# Side-chain changes in a minibinder against a Marinimicrobium nucleotidyltransferase-like protein

A surface that mixes aromatic rings with charged groups poses a chemical problem: a binder must cover the nonpolar parts without depriving the polar ones of water or another partner. The largely helical site on this nucleotidyltransferase-like protein from Marinimicrobium was such a surface, with tryptophan, tyrosine and phenylalanine among glutamates and arginines.

Target sequence: MTNNDLDRLSAHLANRFPELEICALIGSRARGDAHPDSDWDFAIQWVKAPNDTWSTLTQTETLRLDLANWLSVPAEAIDLVELPTAGLAMRAAVAEEGLPLITRLPWFHFLSRTWRDLEEHYWNDVYAA

Starting binder: SIKKAILEYLKELAERFEKRLPDSKPLKQILKLIEEVEKFDESSDLLIIKFVTREYRKIFGNP

Computed backbone of the complex, before any changes:
């Protein structure tokens, strides 16, 4: 995927999914070591709303189908990681290797929170020793 | 700017380490990181973020 393709996808997502506050390409496609048949991995975060679980599932599945259509791949080739439920190791990988398609304030808050949690992990190790 | 915000965060981090672990290897690494980030162009947001996160993981390790 070229930089122009990333810019076009970013514009598309901002237009079609105004409640999507984080979307970053991750995994082998972000690292540049993907094969043609590699999955497309994205890390995502929706604007927090008092929605039930069904509404959240609908948003994520709609996004999956939209990305699959945009990329001309089967829906099964799209893997979505929801950052609010991801563990620290996954969050750290996203922060380091992720290519953000939406560069608004929530992305920077995610980075800060992840960096802060990495520091807290360090302090726990130091005090446990 | 993003560079300015990151530098502010790193300087506060250095203060926390100075209070708890003065003269420590992590403190020296954090101070070096601040020096390196100051060299980036202010328009290089993605590059700064990737660099800082990579160096942060070197200092603090993986969970």
């Amino acid at each position: 995927m070229t930089n122009n393709d990333l810019d076009r996808l970013s514009a598309h997502l901002a237009n079609r999914f105004p409640e999507l506050e984080i979307c970053a390409l991750i995994g082998s496609r972000a690292r540049g070591d993907a094969h043609p048949d590699s999955d497309w991995d994205f890390a995502i975060q929706w604007v927090k709303a008092p929605n039930d679980t069904w509404s959240t599932l609908t948003q994520t599945e709609t996004l999956r189908l939209d990305l699959a259509n945009w990329l001309s791949v089967p829906a099964e080739a799209i893997d979505l990681v929801e950052l609010p439920t991801a563990g620290l190791a996954m969050r750290a990988a996203v922060a380091e290797e992720g290519l953000p398609l939406i560069t608004r304030l929530p992305w920077f808050h995610f980075l800060s929170r992840t960096w802060r949690d990495l520091e807290e992990h360090y302090w726990n190790d130091v005090y446990a020793a | 700017s993003i560079k300015k915000a990151i530098l502010e965060y790193l300087k506060e981090l250095a203060e926390r380490f100075e209070k708890r672990l003065p003269d420590s290897k992590p403190l020296k690494q954090i101070l070096k990181l601040i020096e390196e980030v100051e060299k980036f162009d202010e328009s290089s947001d993605l590059l700064i973020i990737k660099f800082v996160t990579r160096e942060y993981r070197k200092i603090f390790g993986n969970p």

The 63-residue binder met the target mainly through its first and third helices. Below, residues numbered up to 63 belong to the binder, and higher numbers to the target. Each variant added one mutation to the best design so far and was compared with it. Every structure and outcome described here was computed, and none was measured.

## Ile49 to Leu

Changing Ile49 to Leu, in the third helix, was predicted to be harmless. Isoleucine had rested against target Leu111, and leucine also reached Phe108 and Trp115. The wider nonpolar contact brought no evident benefit, and isoleucine stayed.

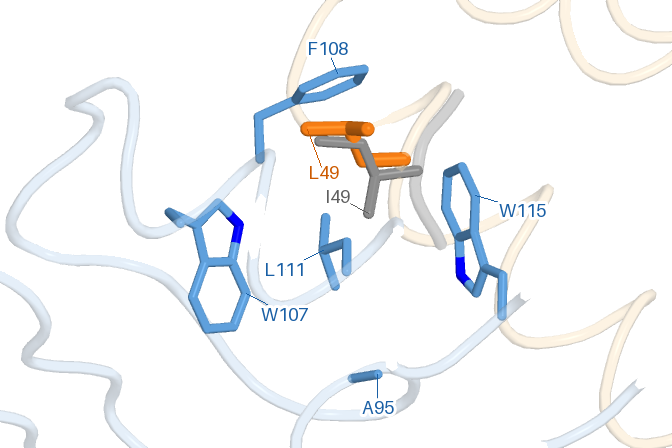
Ile49 to Leu near target Phe108, Leu111 and Trp115, with the old side chain gray, the new one orange and target residues blue. These views use one predicted model apiece and draw its polar contacts as dashes; the text goes by what most predictions agree on, which may be fewer bonds.

## Ile49 to Ser

The variant with Ser in place of Ile49 was far superior by the score and became the best design so far. Serine only grazed target Ala95, Leu111 and Trp115, but contacts appeared elsewhere. Binder Ala5 met Phe108, Lys50 hydrogen-bonded to the Glu96 backbone, and Arg54 formed a salt bridge with Glu96, although Arg57 lay less closely against that glutamate. Since both isoleucine and leucine fared less well, a small residue here may have let the helices settle more favorably against the target.

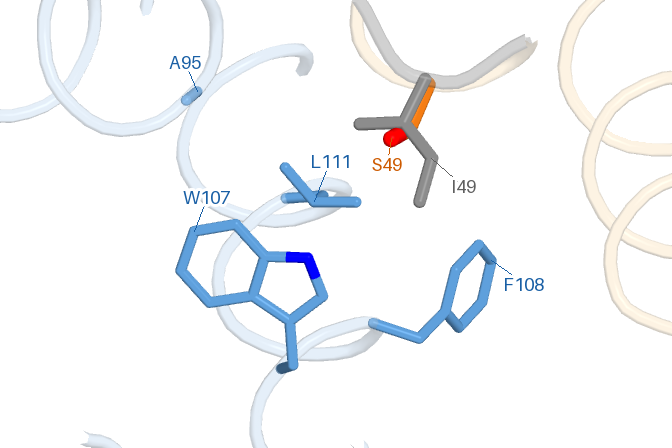
Ile49 to Ser beside target Ala95, Phe108 and Leu111.

## Leu46 to Met

Replacing Leu46 with Met, also in the third helix, was predicted to be harmful. Methionine kept the contact with Pro100 in a target loop and added Leu99, while binder Ile6, Tyr9 and Ser49 gained contacts of their own. However, Lys50 lost its hydrogen bond to the Glu96 backbone. The longer side chain may have disturbed the helix's position, and leucine was retained.

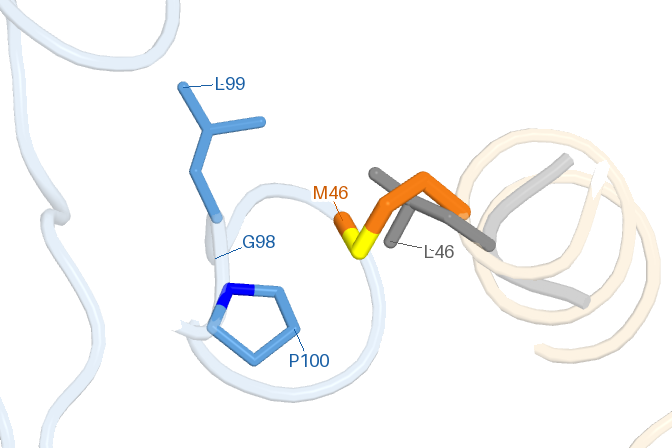
Leu46 to Met beside target Gly98, Leu99 and Pro100.

## Arg20 to Lys

Mutating Arg20 to Lys in the first helix left the score essentially unchanged. Arginine had lain against target Trp123, whereas lysine found no consistent partner. Gains elsewhere, including a hydrogen bond from binder Tyr56 to the Trp115 backbone, may have offset the loss. The mutation was not kept.

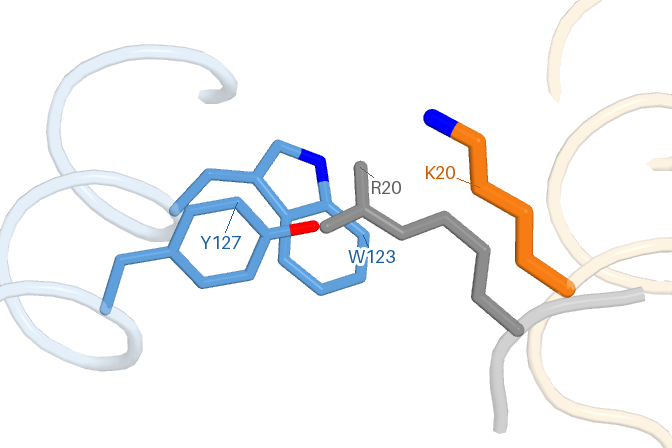
Arg20 to Lys near target Trp123 and Tyr127.

## Leu13 to Val

Shortening Leu13 to Val, in the first helix, was predicted to be helpful, and the mutation was carried forward. Leucine had pressed against target Glu119, which valine scarcely reached, and Pro26 in the binder's second helix now met Tyr122. Leucine's shape may have fitted poorly beside the glutamate, though the contacts did not establish the cause.

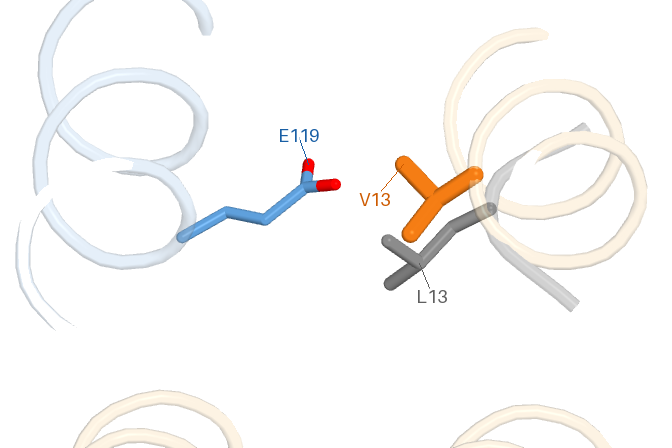
Leu13 to Val beside target Glu119.

## Pro63 to Tyr

At the binder's C-terminus, Pro63 to Tyr proved neither superior nor inferior by the score. Tyrosine preserved proline's contacts with target Leu88, Ala89 and Leu118, and it both touched and hydrogen-bonded to His121. Binder Leu21 gained Tyr122, while Ala5 lost Phe108. An extra bond at a presumably mobile chain end may have been worth little, and proline remained.

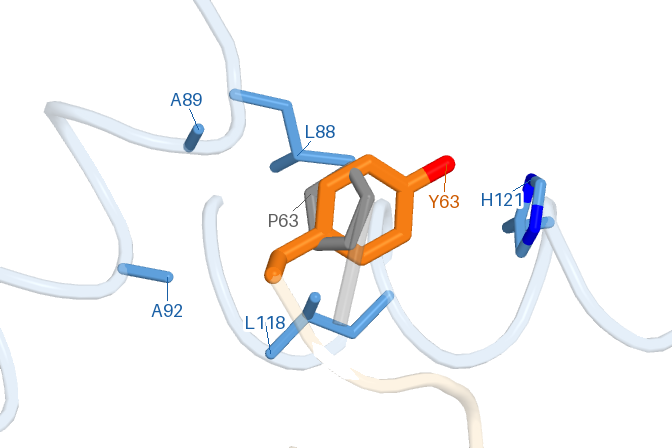
Pro63 to Tyr among target Leu88, Ala89, Leu118 and His121.

## Tyr9 to Trp

Enlarging Tyr9 to Trp in the first helix was predicted to be harmless. Tyrosine had lain against target Trp115 and hydrogen-bonded to the Arg116 backbone. Tryptophan lost that bond but rested against both residues, and binder Ser49 drew closer to Trp115. Either aromatic ring apparently served, and tyrosine was kept.

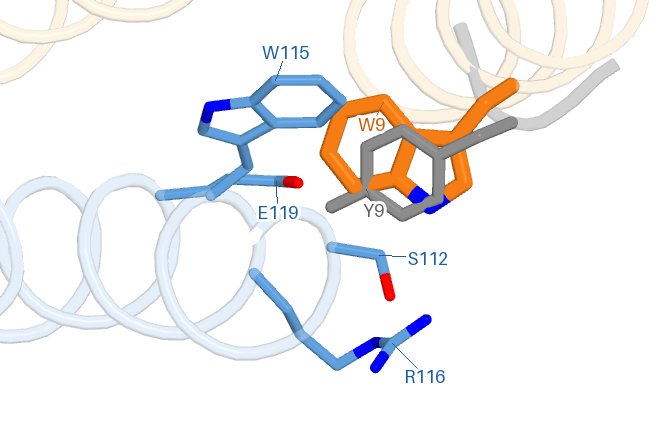
Tyr9 to Trp near target Ser112, Trp115 and Arg116.

## Arg57 to Met

The score was indifferent to Arg57 to Met in the third helix, so the mutation was set aside. Arginine had touched target Ala92 and formed a salt bridge with Glu96, whereas methionine merely lay against Glu96. Lys50 also lost its backbone hydrogen bond, which suggested that this loss alone did not explain the cost of Met46. Binder Arg54 may have sufficed to balance the glutamate's charge.

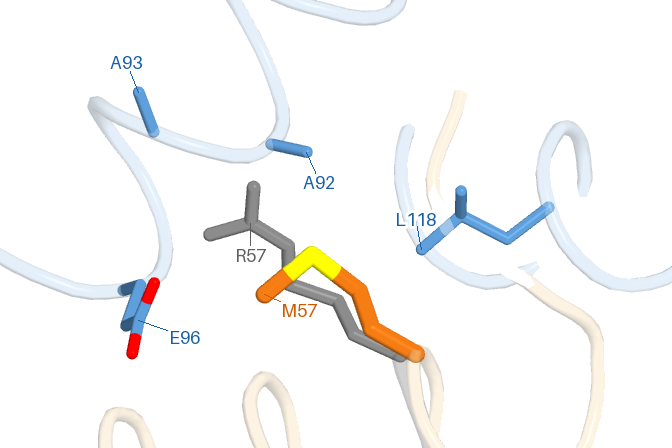
Arg57 to Met near target Ala92 and Glu96.

## Phe17 to Trp

Substituting Trp for Phe17 in the first helix gave a variant superior by the score, which became the best design so far. Phenylalanine had contacted target Glu119, Tyr122 and Trp123. Tryptophan kept these partners, extended to Tyr127 and hydrogen-bonded to Glu119, although binder Tyr56 lost touch with Leu118. The indole probably suited this patch because it offered a broad ring for the aromatic residues and an NH for the glutamate.

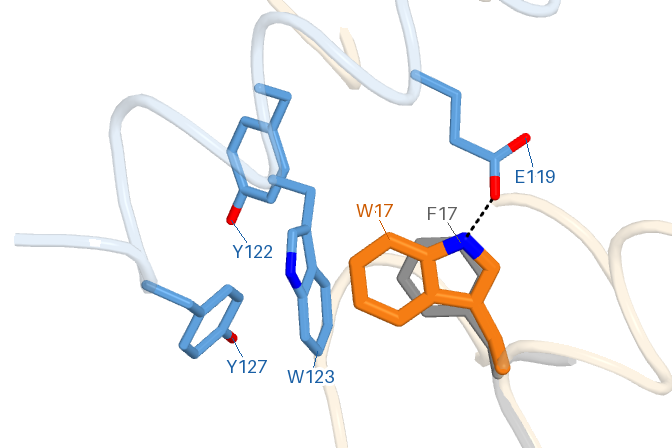
Phe17 to Trp among target Glu119, Tyr122, Trp123 and Tyr127.

## Arg54 to Met

Exchanging Arg54 for Met in the third helix was predicted to be harmless. Methionine still lay against target Glu96 but could form no salt bridge, and binder Tyr56 regained Leu118. With Arg57 still present, the two arginines appeared individually dispensable. Arg54 stayed.

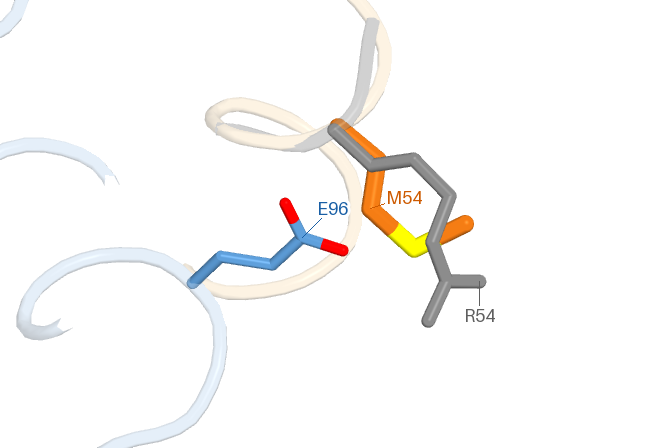
Arg54 to Met beside target Glu96.

## Tyr56 to Ser

Reducing Tyr56 to Ser, also in the third helix, made no appreciable difference to the score. The ring had covered part of target Trp115, while serine only brushed Trp115 and Leu118. Binder Tyr9 lost Ser112 and Lys50 loosened against Glu96, but Arg20 formed salt bridges with Glu119 and Glu120, perhaps in compensation. The variant was not adopted.

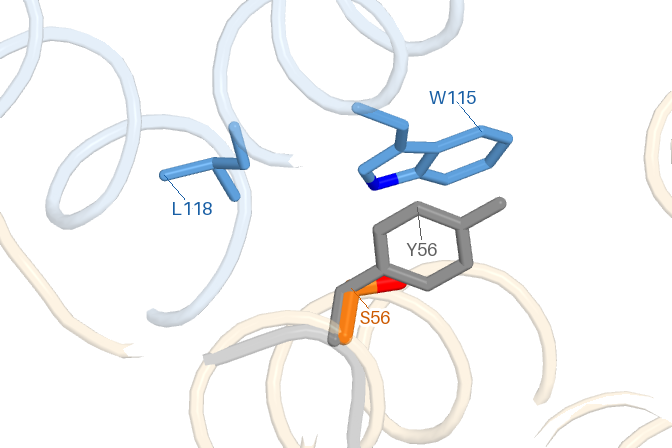
Tyr56 to Ser near target Trp115 and Leu118.

## Arg20 to Glu

The charge reversal Arg20 to Glu was predicted to be harmless and was not carried forward. Glutamate made only glancing contact with target Trp123, where arginine had rested. Binder Trp17 lost its hydrogen bond and contact with Glu119, but Tyr9 hydrogen-bonded to that residue instead and Val13 moved against it. Together with the lysine variant, this suggested that position 20 had little charge preference.

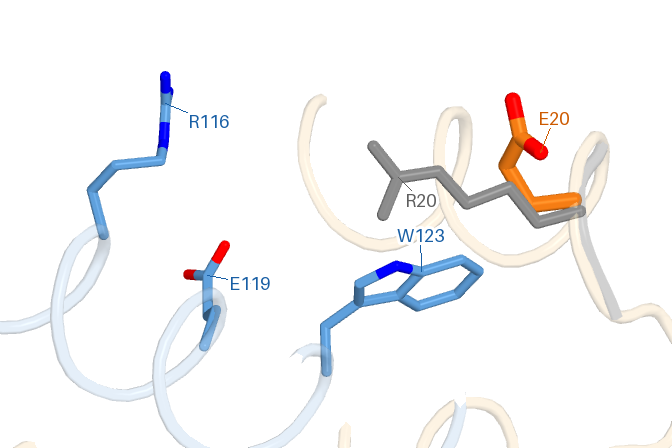
Arg20 to Glu near target Glu119 and Trp123.

## Val13 to Met

Lengthening Val13 to Met gave a variant level with the best design so far, and valine was retained. Methionine restored close contact with target Glu119. Binder Tyr9 gained a hydrogen bond there while Trp17 drew back, and Arg16 left Glu119 to join Arg20 in pairing with Glu120. Small size alone therefore could not explain valine's advantage over leucine. Methionine's flexible, unbranched chain may simply have been easier to accommodate.

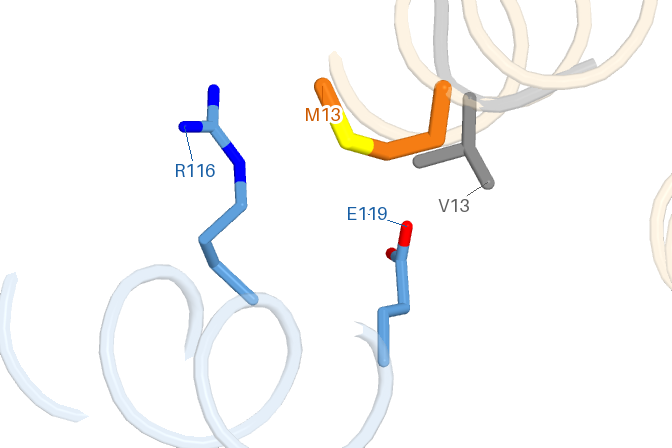
Val13 to Met near target Arg116 and Glu119.

## Leu21 to Ile

In the loop after the first helix, Leu21 to Ile was predicted to be harmless. Leucine had touched target Trp123 and Tyr127, and isoleucine kept only Trp123. The Tyr127 contact from this position seemed to contribute little, and leucine stayed.

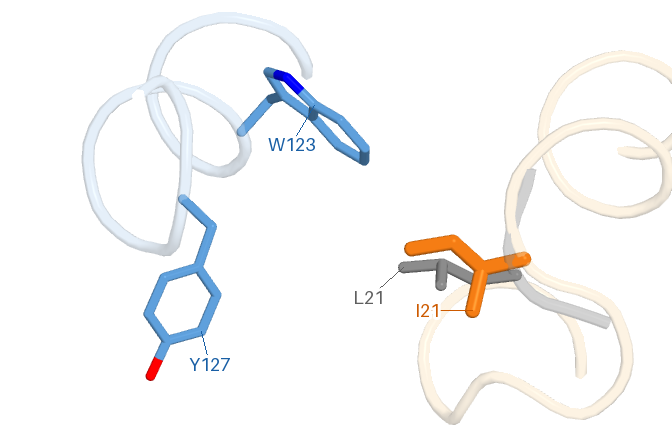
Leu21 to Ile beside target Trp123 and Tyr127.

## Arg16 to Phe

Converting Arg16 to Phe in the first helix had no clear effect on the score. Arginine had formed a salt bridge with target Glu119 but also sat near the like-charged Arg116. Phenylalanine gave up both and lay against Trp123, while binder Tyr9 and Val13 again replaced Trp17 at Glu119. The lost attraction and relieved repulsion may have roughly cancelled. Arginine was kept.

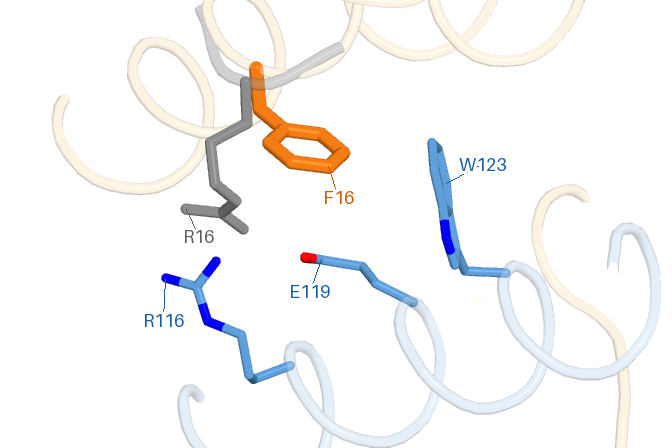
Arg16 to Phe near target Arg116, Glu119 and Trp123.

## Ile6 to Glu

The first-helix mutation Ile6 to Glu was inferior by the score and was discarded. Glutamate lay against target Phe108 and Trp115, as isoleucine had, but probably paid a price for placing a carboxylate among nonpolar rings. Binder Ile2 also lost Phe108, Lys50 loosened against Glu96, and Thr53 lost its hydrogen bond to the Ala95 backbone.

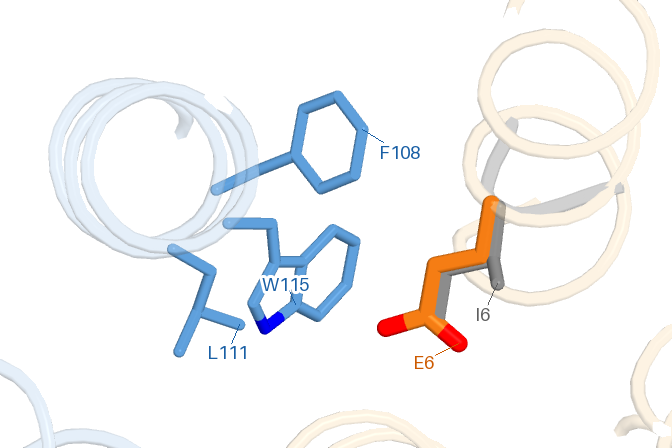
Ile6 to Glu near target Phe108, Leu111 and Trp115.

## Thr53 to Phe

Changing Thr53 to Phe, in the third helix, was predicted to be very harmful, and threonine was retained. Threonine had nestled against target Ala95 and Glu96, hydrogen-bonding to both the Ala95 backbone and Trp115. Phenylalanine touched more of the target, including Ala92 and Leu118, but made neither bond. Binder Lys50 and Arg54 lost close contact with Glu96, and Phe60 lost Leu118. The ring probably wedged the helix away, although the effects of added bulk and lost hydrogen bonds could not be separated.

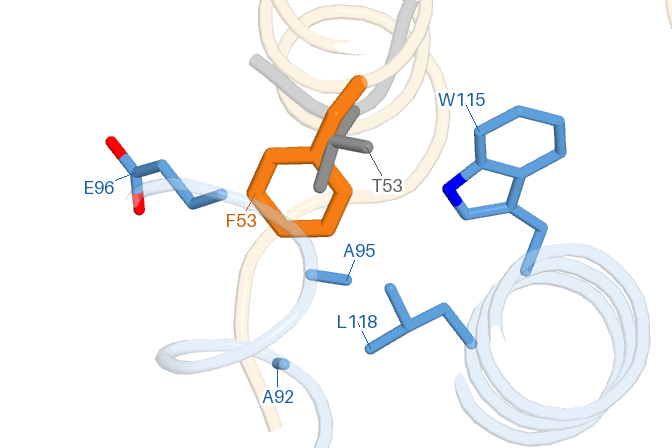
Thr53 to Phe among target Ala92, Ala95, Glu96, Trp115 and Leu118.

## The final design

The best design overall carried Ile49 to Ser, Leu13 to Val and Phe17 to Trp. It was far superior to the starting binder by the score, and its interface was predicted with confidence.

Final binder: SIKKAILEYLKEVAERWEKRLPDSKPLKQILKLIEEVEKFDESSDLLISKFVTREYRKIFGNP

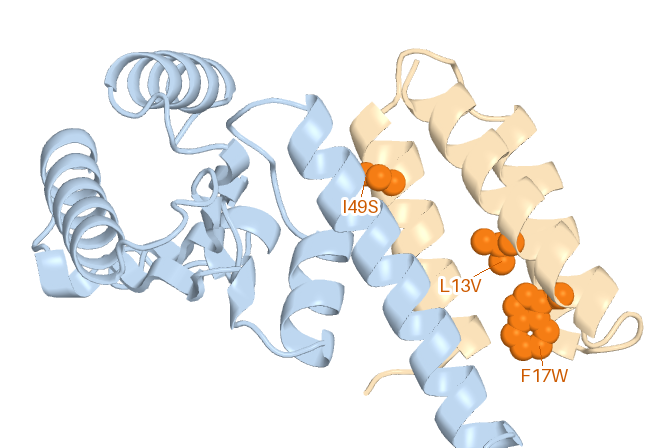
The final complex, with the target pale blue, the binder pale orange and side chains that differ from the start as orange spheres.

## What the predictions favored at this site

The modelled interface centered on target Trp115, which was surrounded by binder Ile6, Tyr9, Val52, Thr53 and Tyr56. The predictions favored a small hydrogen-bonding residue at 53, a nonpolar residue at 6 facing Phe108 and Trp115, and serine over isoleucine or leucine at 49. Beside target Glu119 and the Tyr122, Trp123 and Tyr127 patch, they favored tryptophan at 17, with valine or methionine at 13.

Binder Lys50, Arg54 and Arg57 gathered around target Glu96, though either arginine could be replaced singly without predicted cost. Positions 9, 16, 20, 21, 56 and 63 also tolerated the mutations tried. The predictions disfavored a bulky ring at 53 most strongly, and also a carboxylate at 6 and methionine at 46. Extra contact at a mutated position was no reliable guide, and the largest predicted gain came from a side chain that itself hardly touched the target.